# Recognizing a mixed polar and apolar surface on PqqD

A surface that mixes charged groups with apolar side chains poses a double problem: a binder must cover the hydrocarbon while compensating the polar groups that it strips of water. The largely helical site considered here, on the pyrroloquinoline quinone biosynthesis peptide chaperone PqqD from Pseudomonadota, posed this problem to an antibody Fv.

Target sequence: MSVVTDFHPALSPMFRLQFEPAQEAWVLLYPEGMVRLSDTAAVVLRRCDGSASVGQIIEALQREFPGAELEDDVRGFIADARQHGWVA

Starting Fv: VH: EVQLVESGGGLVQPGGSLRLSCAASGFTIQLAYMNWVRQAPGKGLEWVANISAFEGRTYYVDSVRGRFTISRDNAKNSLYLQMNSLRAEDTAVYYCARQRRDGYSLTDTDRGYWGQGTLVTVSS VL: DIQMTQSPSTLSASVGDRVTITCRASQSIEDYLAWYQQKPRKAPKLLIYKASTLESGVPSRFSGSGSGTEFTLTISSLQPDDFATYYCQQYLTTPYTFGGGTKVEIK

Modelled complex:
């Protein structure tokens, strides 16, 4: 387990993120299938383009959704996403 | 701890309107998939409507589409169901429920939770 | 809409019995299936989600299995607290339809 204060997550090029109306969900597409995402996961992953740190992503989400307590959830999700190889 | 408290049920004539409220505490409602589910007396459960996390996409069972509107107020941490053009078949206990999802989302680690319900009776 | 057919509708059993309830979807729901327990005049309580994952605090005598269109809820040794009505629900796509319910009664 490491401190990720300078980590700038970027979606792996193996995956493509898009909304699928037939699935009523955002999905991660990859060559052998897809992963269905929650709206919260999708909102975080949409900001994982390598240009922002985890802290900056949290600040942006807090500005967009004032009053939501997001920090621990976002950090936990990004850690899980990194472990699954979704982001690097 | 998570709590969901429904209110606003009562007796109403056919063609009337009611607004149900669900006050949430212990979690941020905007982060959750929230359902209204109803149960007519002596009958099974029927899903009525859903509002998705964040963007708030709304979905309805066909029998209520155009008559019922699900909404939320994030500042008040509350869910609503506006019910118009009520019919006898809408008579039920209405539950506010947080939907447990799969393991690929932030909200999927949260427990599914139901309020205790509020009774709506539509009678002429 | 995805229909959920639950069987049996009523089941008589004794304490200690192994109880199995089945739920069939009209088309594949993958593993997006939940099981709920409801006692008279009470709100439903989530037991199992994602077909086989126990919700926190649910006794280990409850288990779920299946994927696609065929699902089961099993109670390995029925306890007095388990006499209730059980519902399955698909939550892959709206409407998130419920099965018709299975009432588990004391024999």
């Amino acid at each position: 387990m490491s401190v990720v204060t300078d980590f700038h997550p970027a979606l792996s090029p193996m995956f493509r993120l898009q909304f699928e109306p037939a699935q009523e969900a955002w999905v991660l597409l990859y060559p052998e299938g897809m992963v269905r995402l929650s709206d919260t996961a999708a909102v975080v992953l949409r900001r994982c383009d390598g240009s922002a740190s985890v802290g900056q992503i949290i600040e942006a989400l807090q500005r967009e959704f004032p009053g939501a307590e997001l920090e621990d959830d976002v950090r936990g999700f990004i850690a899980d996403a990194r472990q699954h190889g979704w982001v690097a | 701890e998570v709590q969901l408290v429904e209110s606003g049920g009562g007796l109403v004539q056919p063609g009337g309107s009611l607004r149900l409220s669900c006050a949430a505490s212990g979690f941020t409602i905007q982060l959750a998939y929230m359902n209204w589910v109803r149960q007519a007396p002596g009958k099974g459960l029927e899903w009525v409507a859903n509002i998705s996390a964040f963007e708030g996409r709304t979905y309805y069972v066909d029998s209520v589409r155009g008559r019922f509107t699900i909404s939320r107020d994030n500042a008040k941490n509350s869910l609503y169901l506006q019910m118009n053009s009520l019919r006898a078949e809408d008579t039920a206990v209405y539950y506010c429920a947080r939907q447990r999802r799969d393991g690929y989302s932030l909200t999927d680690t949260d427990r599914g939770y139901w309020g205790q319900g509020t009774l709506v009776t539509v009678s002429s | 809409d995805i229909q959920m057919t639950q069987s049996p509708s009523t089941l008589s059993a004794s304490v200690g019995d192994r109880v199995t309830i089945t739920c069939r979807a009209s088309q594949s729901i993958e593993d997006y299936l939940a099981w709920y327990q409801q006692k008279p005049r009470k709100a439903p309580k989530l037991l199992i989600y994602k077909a086989s994952t126990l919700e926190s605090g649910v006794p280990s005598r409850f288990s779920g299995s299946g994927s696609g269109t065929e699902f089961t809820l099993t109670i390995s040794s029925l306890q007095p607290d388990d006499f209730a009505t059980y519902y399955c629900q698909q939550y892959l796509t709206t409407p998130y339809t419920f099965g018709g319910g299975t009432k588990v009664e004391i024999k």

All structures and effects on binding were computed, and none was measured. Binder residues are labelled heavy or light and numbered sequentially along each chain; all other residues belong to the target. Each mutant was made from the current lead, initially the starting Fv, and compared with it.

## 1. Heavy E55L

Predicted affinity fell sharply following heavy E55L. In CDR-H2, heavy Glu55 had formed a salt bridge with target Arg46, which leucine could not supply. Losing that pair was a plausible cause, although the mutant could not be placed reliably on the target.

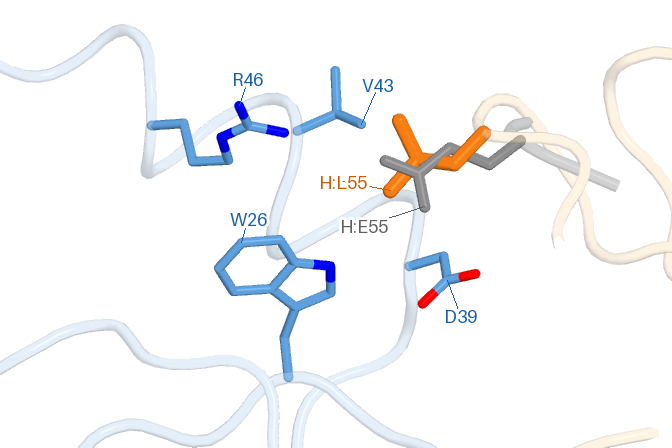
Heavy E55L, with the old side chain in gray, the new one in orange, and target Trp26, Asp39, Val43 and Arg46 in blue. Dashes in these pictures mark polar contacts in a single prediction; the description keeps to bonds found in a majority of the models.

## 2. Heavy Y33R

With heavy Y33R, the modelled hold on the target tightened, and the mutant became the current lead. Heavy Tyr33 in CDR-H1 had hydrogen-bonded to the backbone and side chain of target Asp39. Arginine made a salt bridge instead, probably a better match for the carboxylate, while heavy Arg57 gave up its own bridge to Asp39. Hydrogen bonds also appeared from heavy Glu55 to Trp26 and from heavy Arg101 to Thr40.

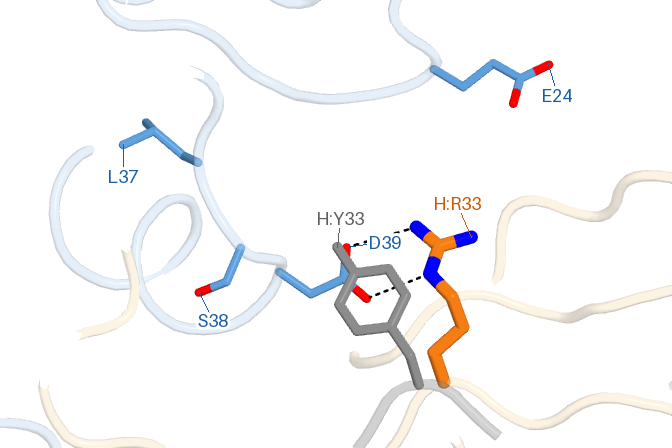
Heavy Y33R beside target Glu24, Leu37, Ser38 and Asp39.

## 3. Heavy F54L

The heavy F54L mutant was predicted to bind better than the current lead and replaced it. Heavy Phe54 in CDR-H2 had lain against target Asp39, Thr40, Val43, Phe65 and Leu70; leucine retained Thr40, Val43 and Phe65. Neighbouring heavy Glu55 lost its bond to Trp26 but settled against Val43 and Phe65, suggesting that a smaller side chain let the loop fit this apolar patch more comfortably.

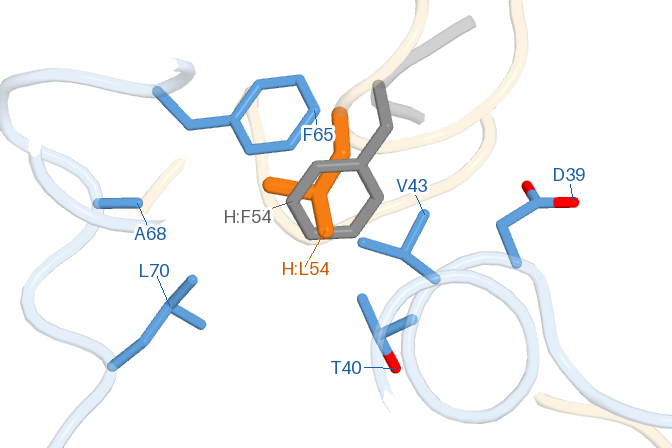
Heavy F54L among target Thr40, Val43, Phe65 and Leu70.

## 4. Heavy S105P

In the heavy S105P mutant, the computed interaction was essentially preserved. Heavy Ser105 in CDR-H3 had no consistent partner in the current lead, and proline only grazed target Phe77. The loop apparently tolerated the rigid ring without profiting from it, and serine was kept.

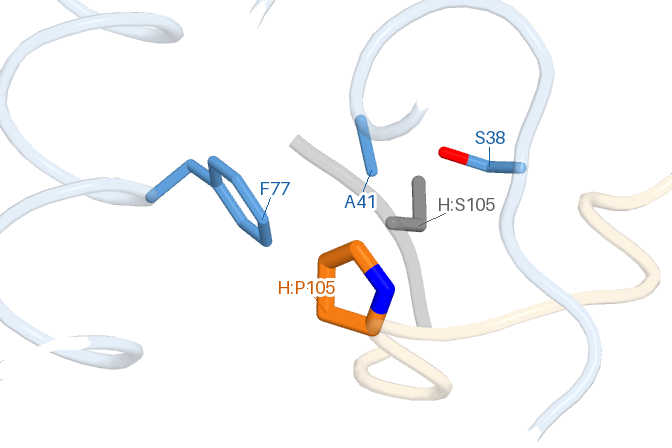
Heavy S105P near target Ser38, Ala41 and Phe77.

## 5. Light L92Q

Predicted affinity was roughly maintained following light L92Q, which was not adopted. This CDR-L3 position lost its packing against target Gln23 but kept its hydrogen bond to Arg36. That bond came from the binder's backbone, which may explain the tolerance of a polar side chain.

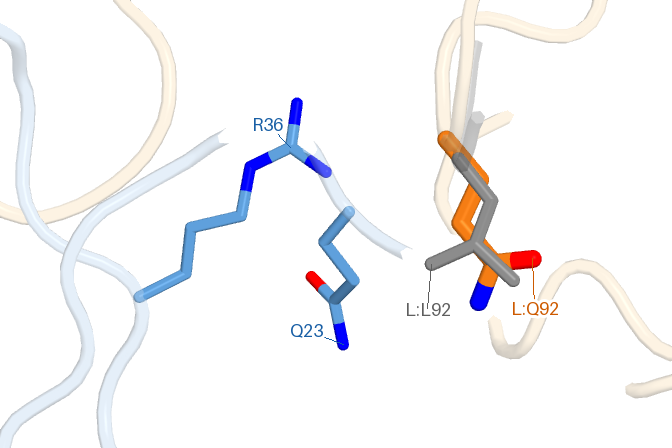
Light L92Q with target Gln23 and Arg36.

## 6. Heavy R33F with light Y32R/L92F

With heavy R33F and light Y32R/L92F, the predicted hold loosened. Heavy Phe33 could form neither the salt bridge to target Asp39 nor the hydrogen bond that arginine had made to the Glu24 backbone. Light Arg32 in CDR-L1 still lay against Arg36 but brought like charges together, and light Phe92 lost the backbone bond to that residue. Any of these changes could have contributed.

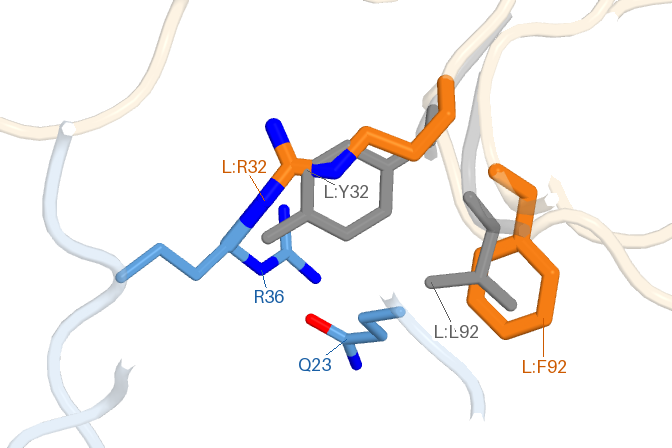
Light Y32R/L92F beside target Gln23 and Arg36.

## 7. Heavy A53G/E55T/R57K

The heavy A53G/E55T/R57K mutant looked, in the model, like a far worse binder than the current lead. Heavy Gly53 preserved a backbone hydrogen bond to target Asp39 but lacked alanine's packing. Heavy Thr55 lost the bridge to Arg46 and scarcely reached Val43 and Phe65. Heavy Lys57 lacked the Asp39 bridge that arginine again showed in this lead. The cost probably reflected a general loss of CDR-H2 pairing and packing.

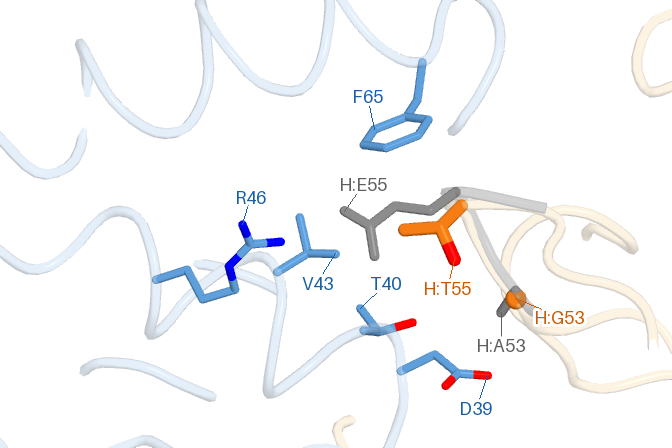
Heavy A53G/E55T with target Asp39, Val43, Arg46 and Phe65.

## 8. Heavy Q30E/L54V/E55D

In the heavy Q30E/L54V/E55D mutant, the predicted interaction was strengthened, and all three mutations entered the current lead. Heavy Glu30 rested on target Phe65, which glutamine had only brushed. Heavy Val54 released Thr40 but still covered Val43 and Phe65. The shorter heavy Asp55 left that patch, kept the Arg46 bridge and hydrogen-bonded to Trp26.

The binder also shifted: heavy Leu31 moved from Leu70 to Phe65, and the backbone of heavy Leu106 bonded to Thr40. No single mutation could be credited.

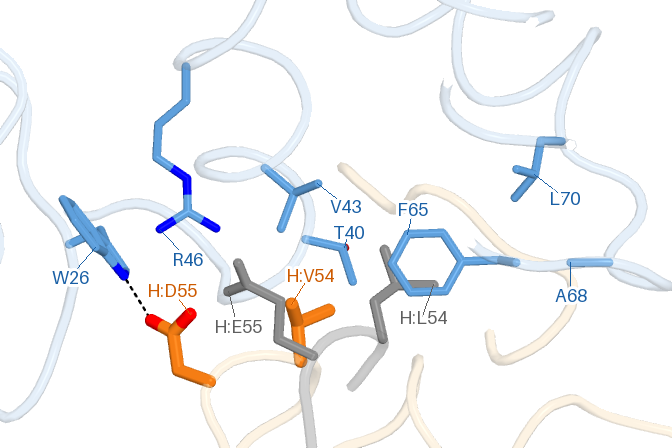
Heavy L54V/E55D among target Trp26, Thr40, Val43, Arg46 and Phe65.

## 9. Heavy L31Y

Computed affinity decreased greatly following heavy L31Y. Where heavy Leu31 in CDR-H1 had met target Phe65, tyrosine also spread over Thr40, Ala68 and Leu70. However, the bond between heavy Leu106 and Thr40 disappeared. The larger ring may have gained its contacts by disturbing the seating of CDR-H3.

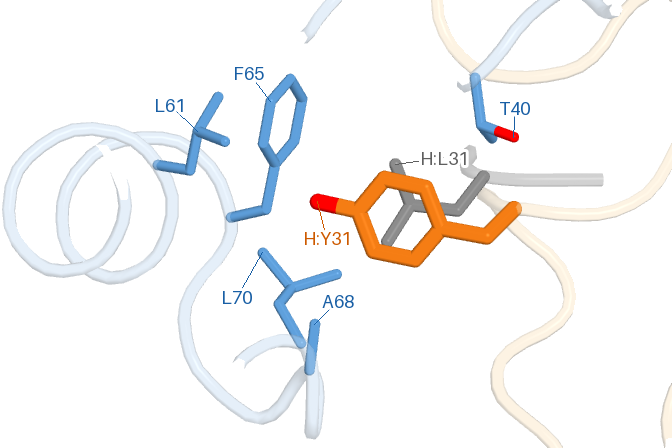
Heavy L31Y with target Thr40, Phe65, Ala68 and Leu70.

## 10. Heavy Y59N/Y104N with light L92D

With heavy Y59N/Y104N and light L92D, the modelled hold loosened severely. Heavy Asn59 largely lost tyrosine's contact with target Glu24. Heavy Tyr104 in CDR-H3 had nestled against Phe77, Asp80 and Trp86, with its backbone bonded to Ser38; asparagine exchanged all this for a bond to the Arg36 backbone. New salt bridges, from light Asp92 to Arg36 and heavy Arg57 to Asp39, apparently could not repay the lost aromatic packing.

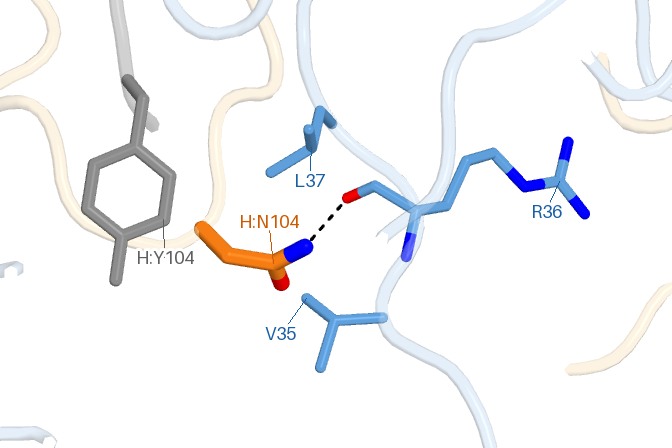
Heavy Y104N near target Val35, Arg36 and Leu37, with the old binder laid onto the new pose.

## 11. Heavy L31V/Y104W/T107S

The heavy L31V/Y104W/T107S mutant was predicted to be a much poorer binder than the current lead. Heavy Val31 still met target Phe65. Heavy Trp104 kept Phe77 but left Asp80 and Trp86 for Val44, Leu70, Asp73 and Val74. Backbone bonds from heavy residues 106 and 107, to Thr40 and Asp73 respectively, were lost. The bulky indole may have rearranged CDR-H3, although its effect was not isolated.

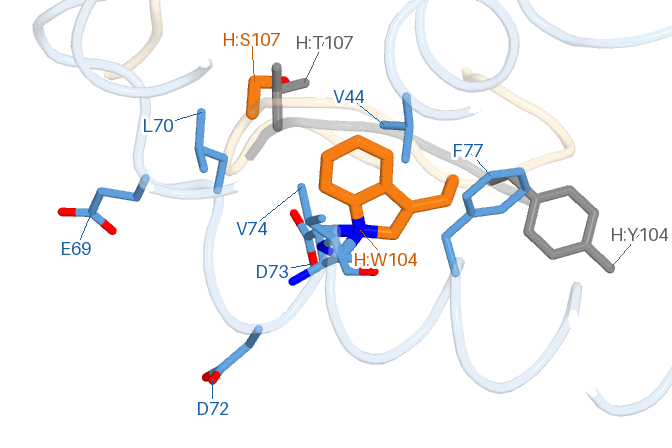
Heavy Y104W/T107S among target Val44, Leu70, Asp73, Val74 and Phe77.

## 12. Heavy T107S

With heavy T107S alone, the computed interaction was about the same, and the current lead stood. Serine kept the backbone bond to target Asp73 and added a hydrogen bond to the Glu69 backbone. The preceding loss therefore probably arose from the other mutations or from the combination.

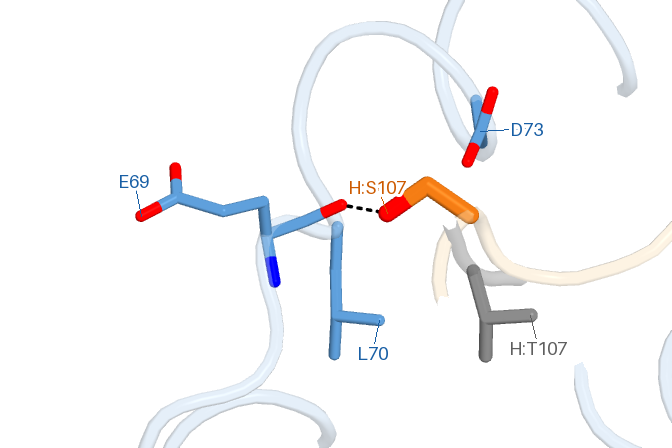
Heavy T107S beside target Glu69, Leu70 and Asp73.

## 13. Heavy L31T

Predicted affinity dropped steeply following heavy L31T. The short, polar threonine lost target Phe65 and only skimmed Thr40, and the bond from heavy Leu106 to Thr40 again vanished. Since both a larger and a smaller residue had fared poorly, leucine's particular size and apolar shape seemed to matter.

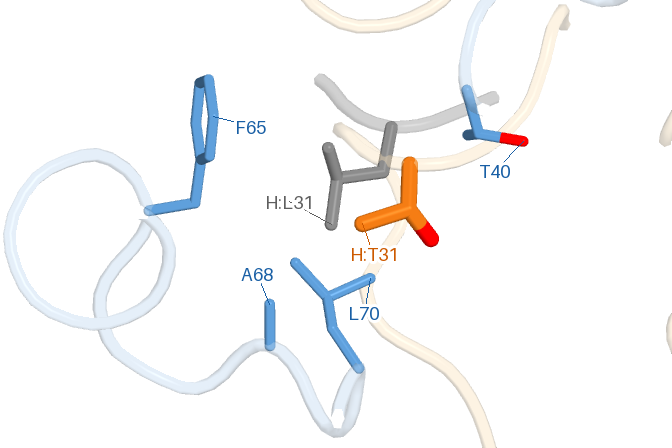
Heavy L31T near target Thr40, Phe65, Ala68 and Leu70.

## 14. Heavy A53S/V54G/R101Y

With heavy A53S/V54G/R101Y, the expected hold became far looser. In the current lead, heavy Ala53 had lain against target Asp39, heavy Val54 had covered Val43 and Phe65, and heavy Arg101 had paired with Asp73. Glycine removed an apolar side chain and tyrosine a charge, but no dependable complex emerged to show which change mattered.

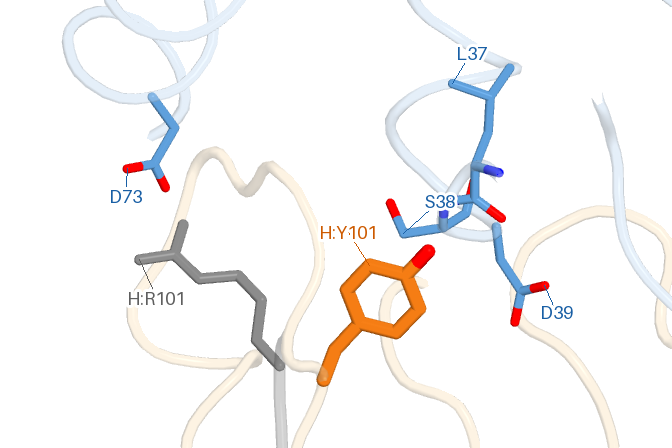
Heavy R101Y with target Leu37, Ser38, Asp39 and Asp73, the mutant laid onto the earlier design's pose.

## 15. Light T94S

The light T94S mutant looked neither better nor worse than the current lead in the prediction, and was not retained. Light Thr94 in CDR-L3 had hydrogen-bonded to target Glu24 through both backbone and side chain. Serine kept these bonds and lost only the packing, so the methyl group appeared dispensable.

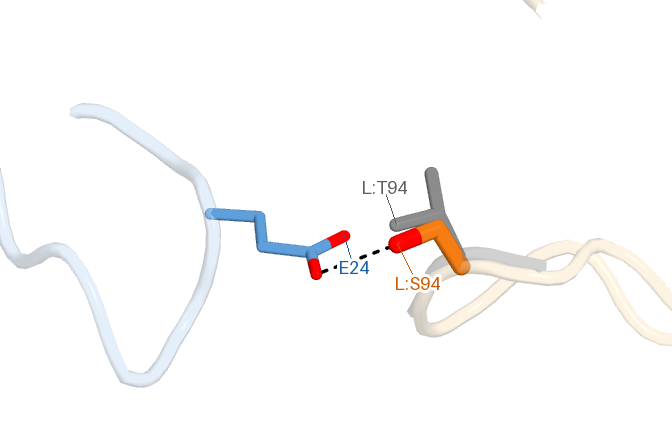
Light T94S beside target Glu24.

## 16. Heavy D55I/Y104I with light Y32F

In the mutant combining heavy D55I/Y104I with light Y32F, the modelled interaction was greatly weakened. Heavy Ile55 touched target Trp26 but could neither hydrogen-bond to it nor pair with Arg46. Heavy Ile104 kept Ser38, Phe77 and Trp86 but lost Asp80, while light Phe32 lay against Arg36 as tyrosine had. The missing carboxylate was a likely contributor, consistent with heavy E55L.

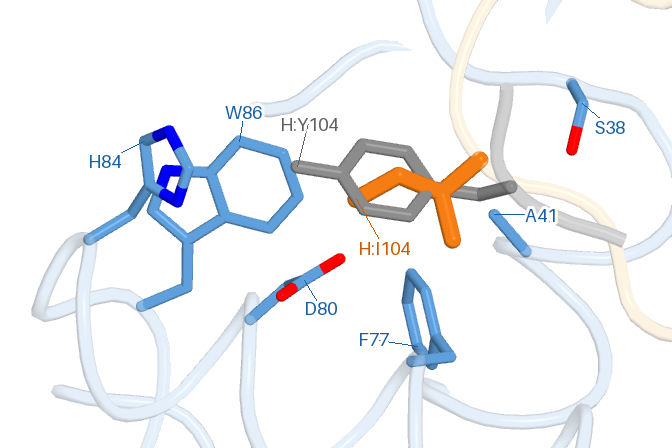
Heavy Y104I among target Ser38, Phe77, Asp80 and Trp86.

## 17. Light T94L

Computed affinity fell sharply following light T94L. Leucine still contacted target Glu24, but the side-chain and backbone hydrogen bonds were gone. Serine had kept the bonds without the packing and been tolerated, so this carboxylate appeared to need a polar partner.

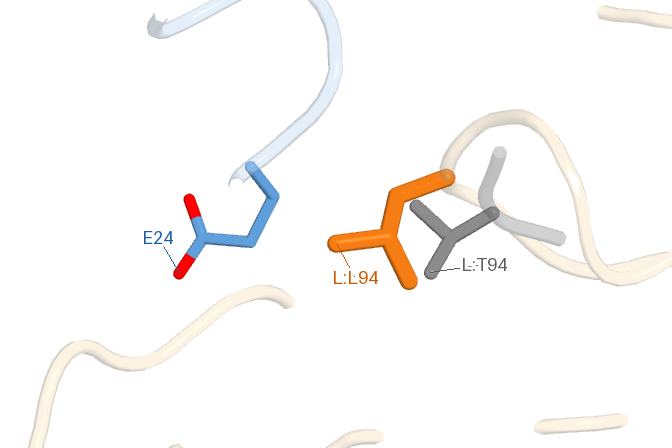
Light T94L beside target Glu24.

## 18. Heavy S52T/T107S with light E30S

With heavy S52T/T107S and light E30S, the predicted hold was essentially unchanged, and the mutations were not adopted. Heavy residue 52 remained at the fringe of target Asp39, and light residue 30 had no lasting partner in either form. Heavy Ser107 lost the backbone bond to Asp73, perhaps offset by new contacts from heavy Leu31 to Thr40 and from heavy Arg33 to Glu24 and Asp39.

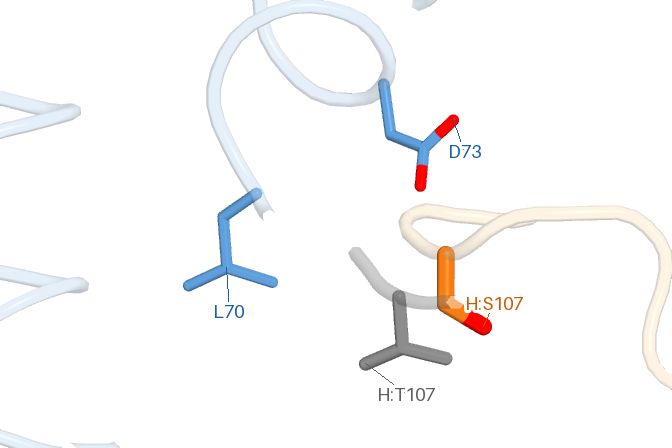
Heavy T107S with target Leu70 and Asp73.

## What the site asked of a binder

The best design was mutant 8, which carried heavy Q30E/Y33R/F54V/E55D relative to the start. Its interface was modelled with confidence, and it was predicted to bind far better than the starting Fv.

Final Fv: VH: EVQLVESGGGLVQPGGSLRLSCAASGFTIELARMNWVRQAPGKGLEWVANISAVDGRTYYVDSVRGRFTISRDNAKNSLYLQMNSLRAEDTAVYYCARQRRDGYSLTDTDRGYWGQGTLVTVSS VL: DIQMTQSPSTLSASVGDRVTITCRASQSIEDYLAWYQQKPRKAPKLLIYKASTLESGVPSRFSGSGSGTEFTLTISSLQPDDFATYYCQQYLTTPYTFGGGTKVEIK

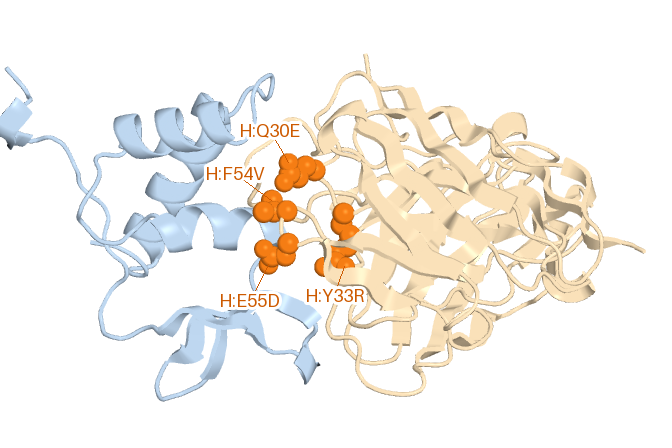
The final complex, with the target in pale blue, the binder in pale orange and side chains that differ from the start as orange spheres.

The predictions favored complementary partners for the target's charges: arginine at heavy 33 for Asp39, a carboxylate at heavy 55 for Arg46, and a small hydroxyl residue at light 94 for Glu24. Heavy Arg101 paired with Asp73, although it was never changed alone.

Around target Val43 and Phe65, they favored aliphatic side chains of moderate size, with leucine at heavy 31 and leucine or valine at heavy 54. In CDR-H3, the preferred arrangement placed heavy Tyr104 against Phe77, Asp80 and Trp86, and heavy Leu106 against Thr40, Val44 and Leu70, with backbone bonds to Ser38, Thr40 and Asp73. The case for that tyrosine rested on combined mutations only.

Heavy 105 and 107 and light 92 tolerated the single substitutions tried. The predictions argued against removing the acid at heavy 55, resizing heavy Leu31 or facing Glu24 with hydrocarbon at light 94, and more tentatively against placing a positive charge beside Arg36. Added contact was a poor guide when it came at the expense of established hydrogen bonds.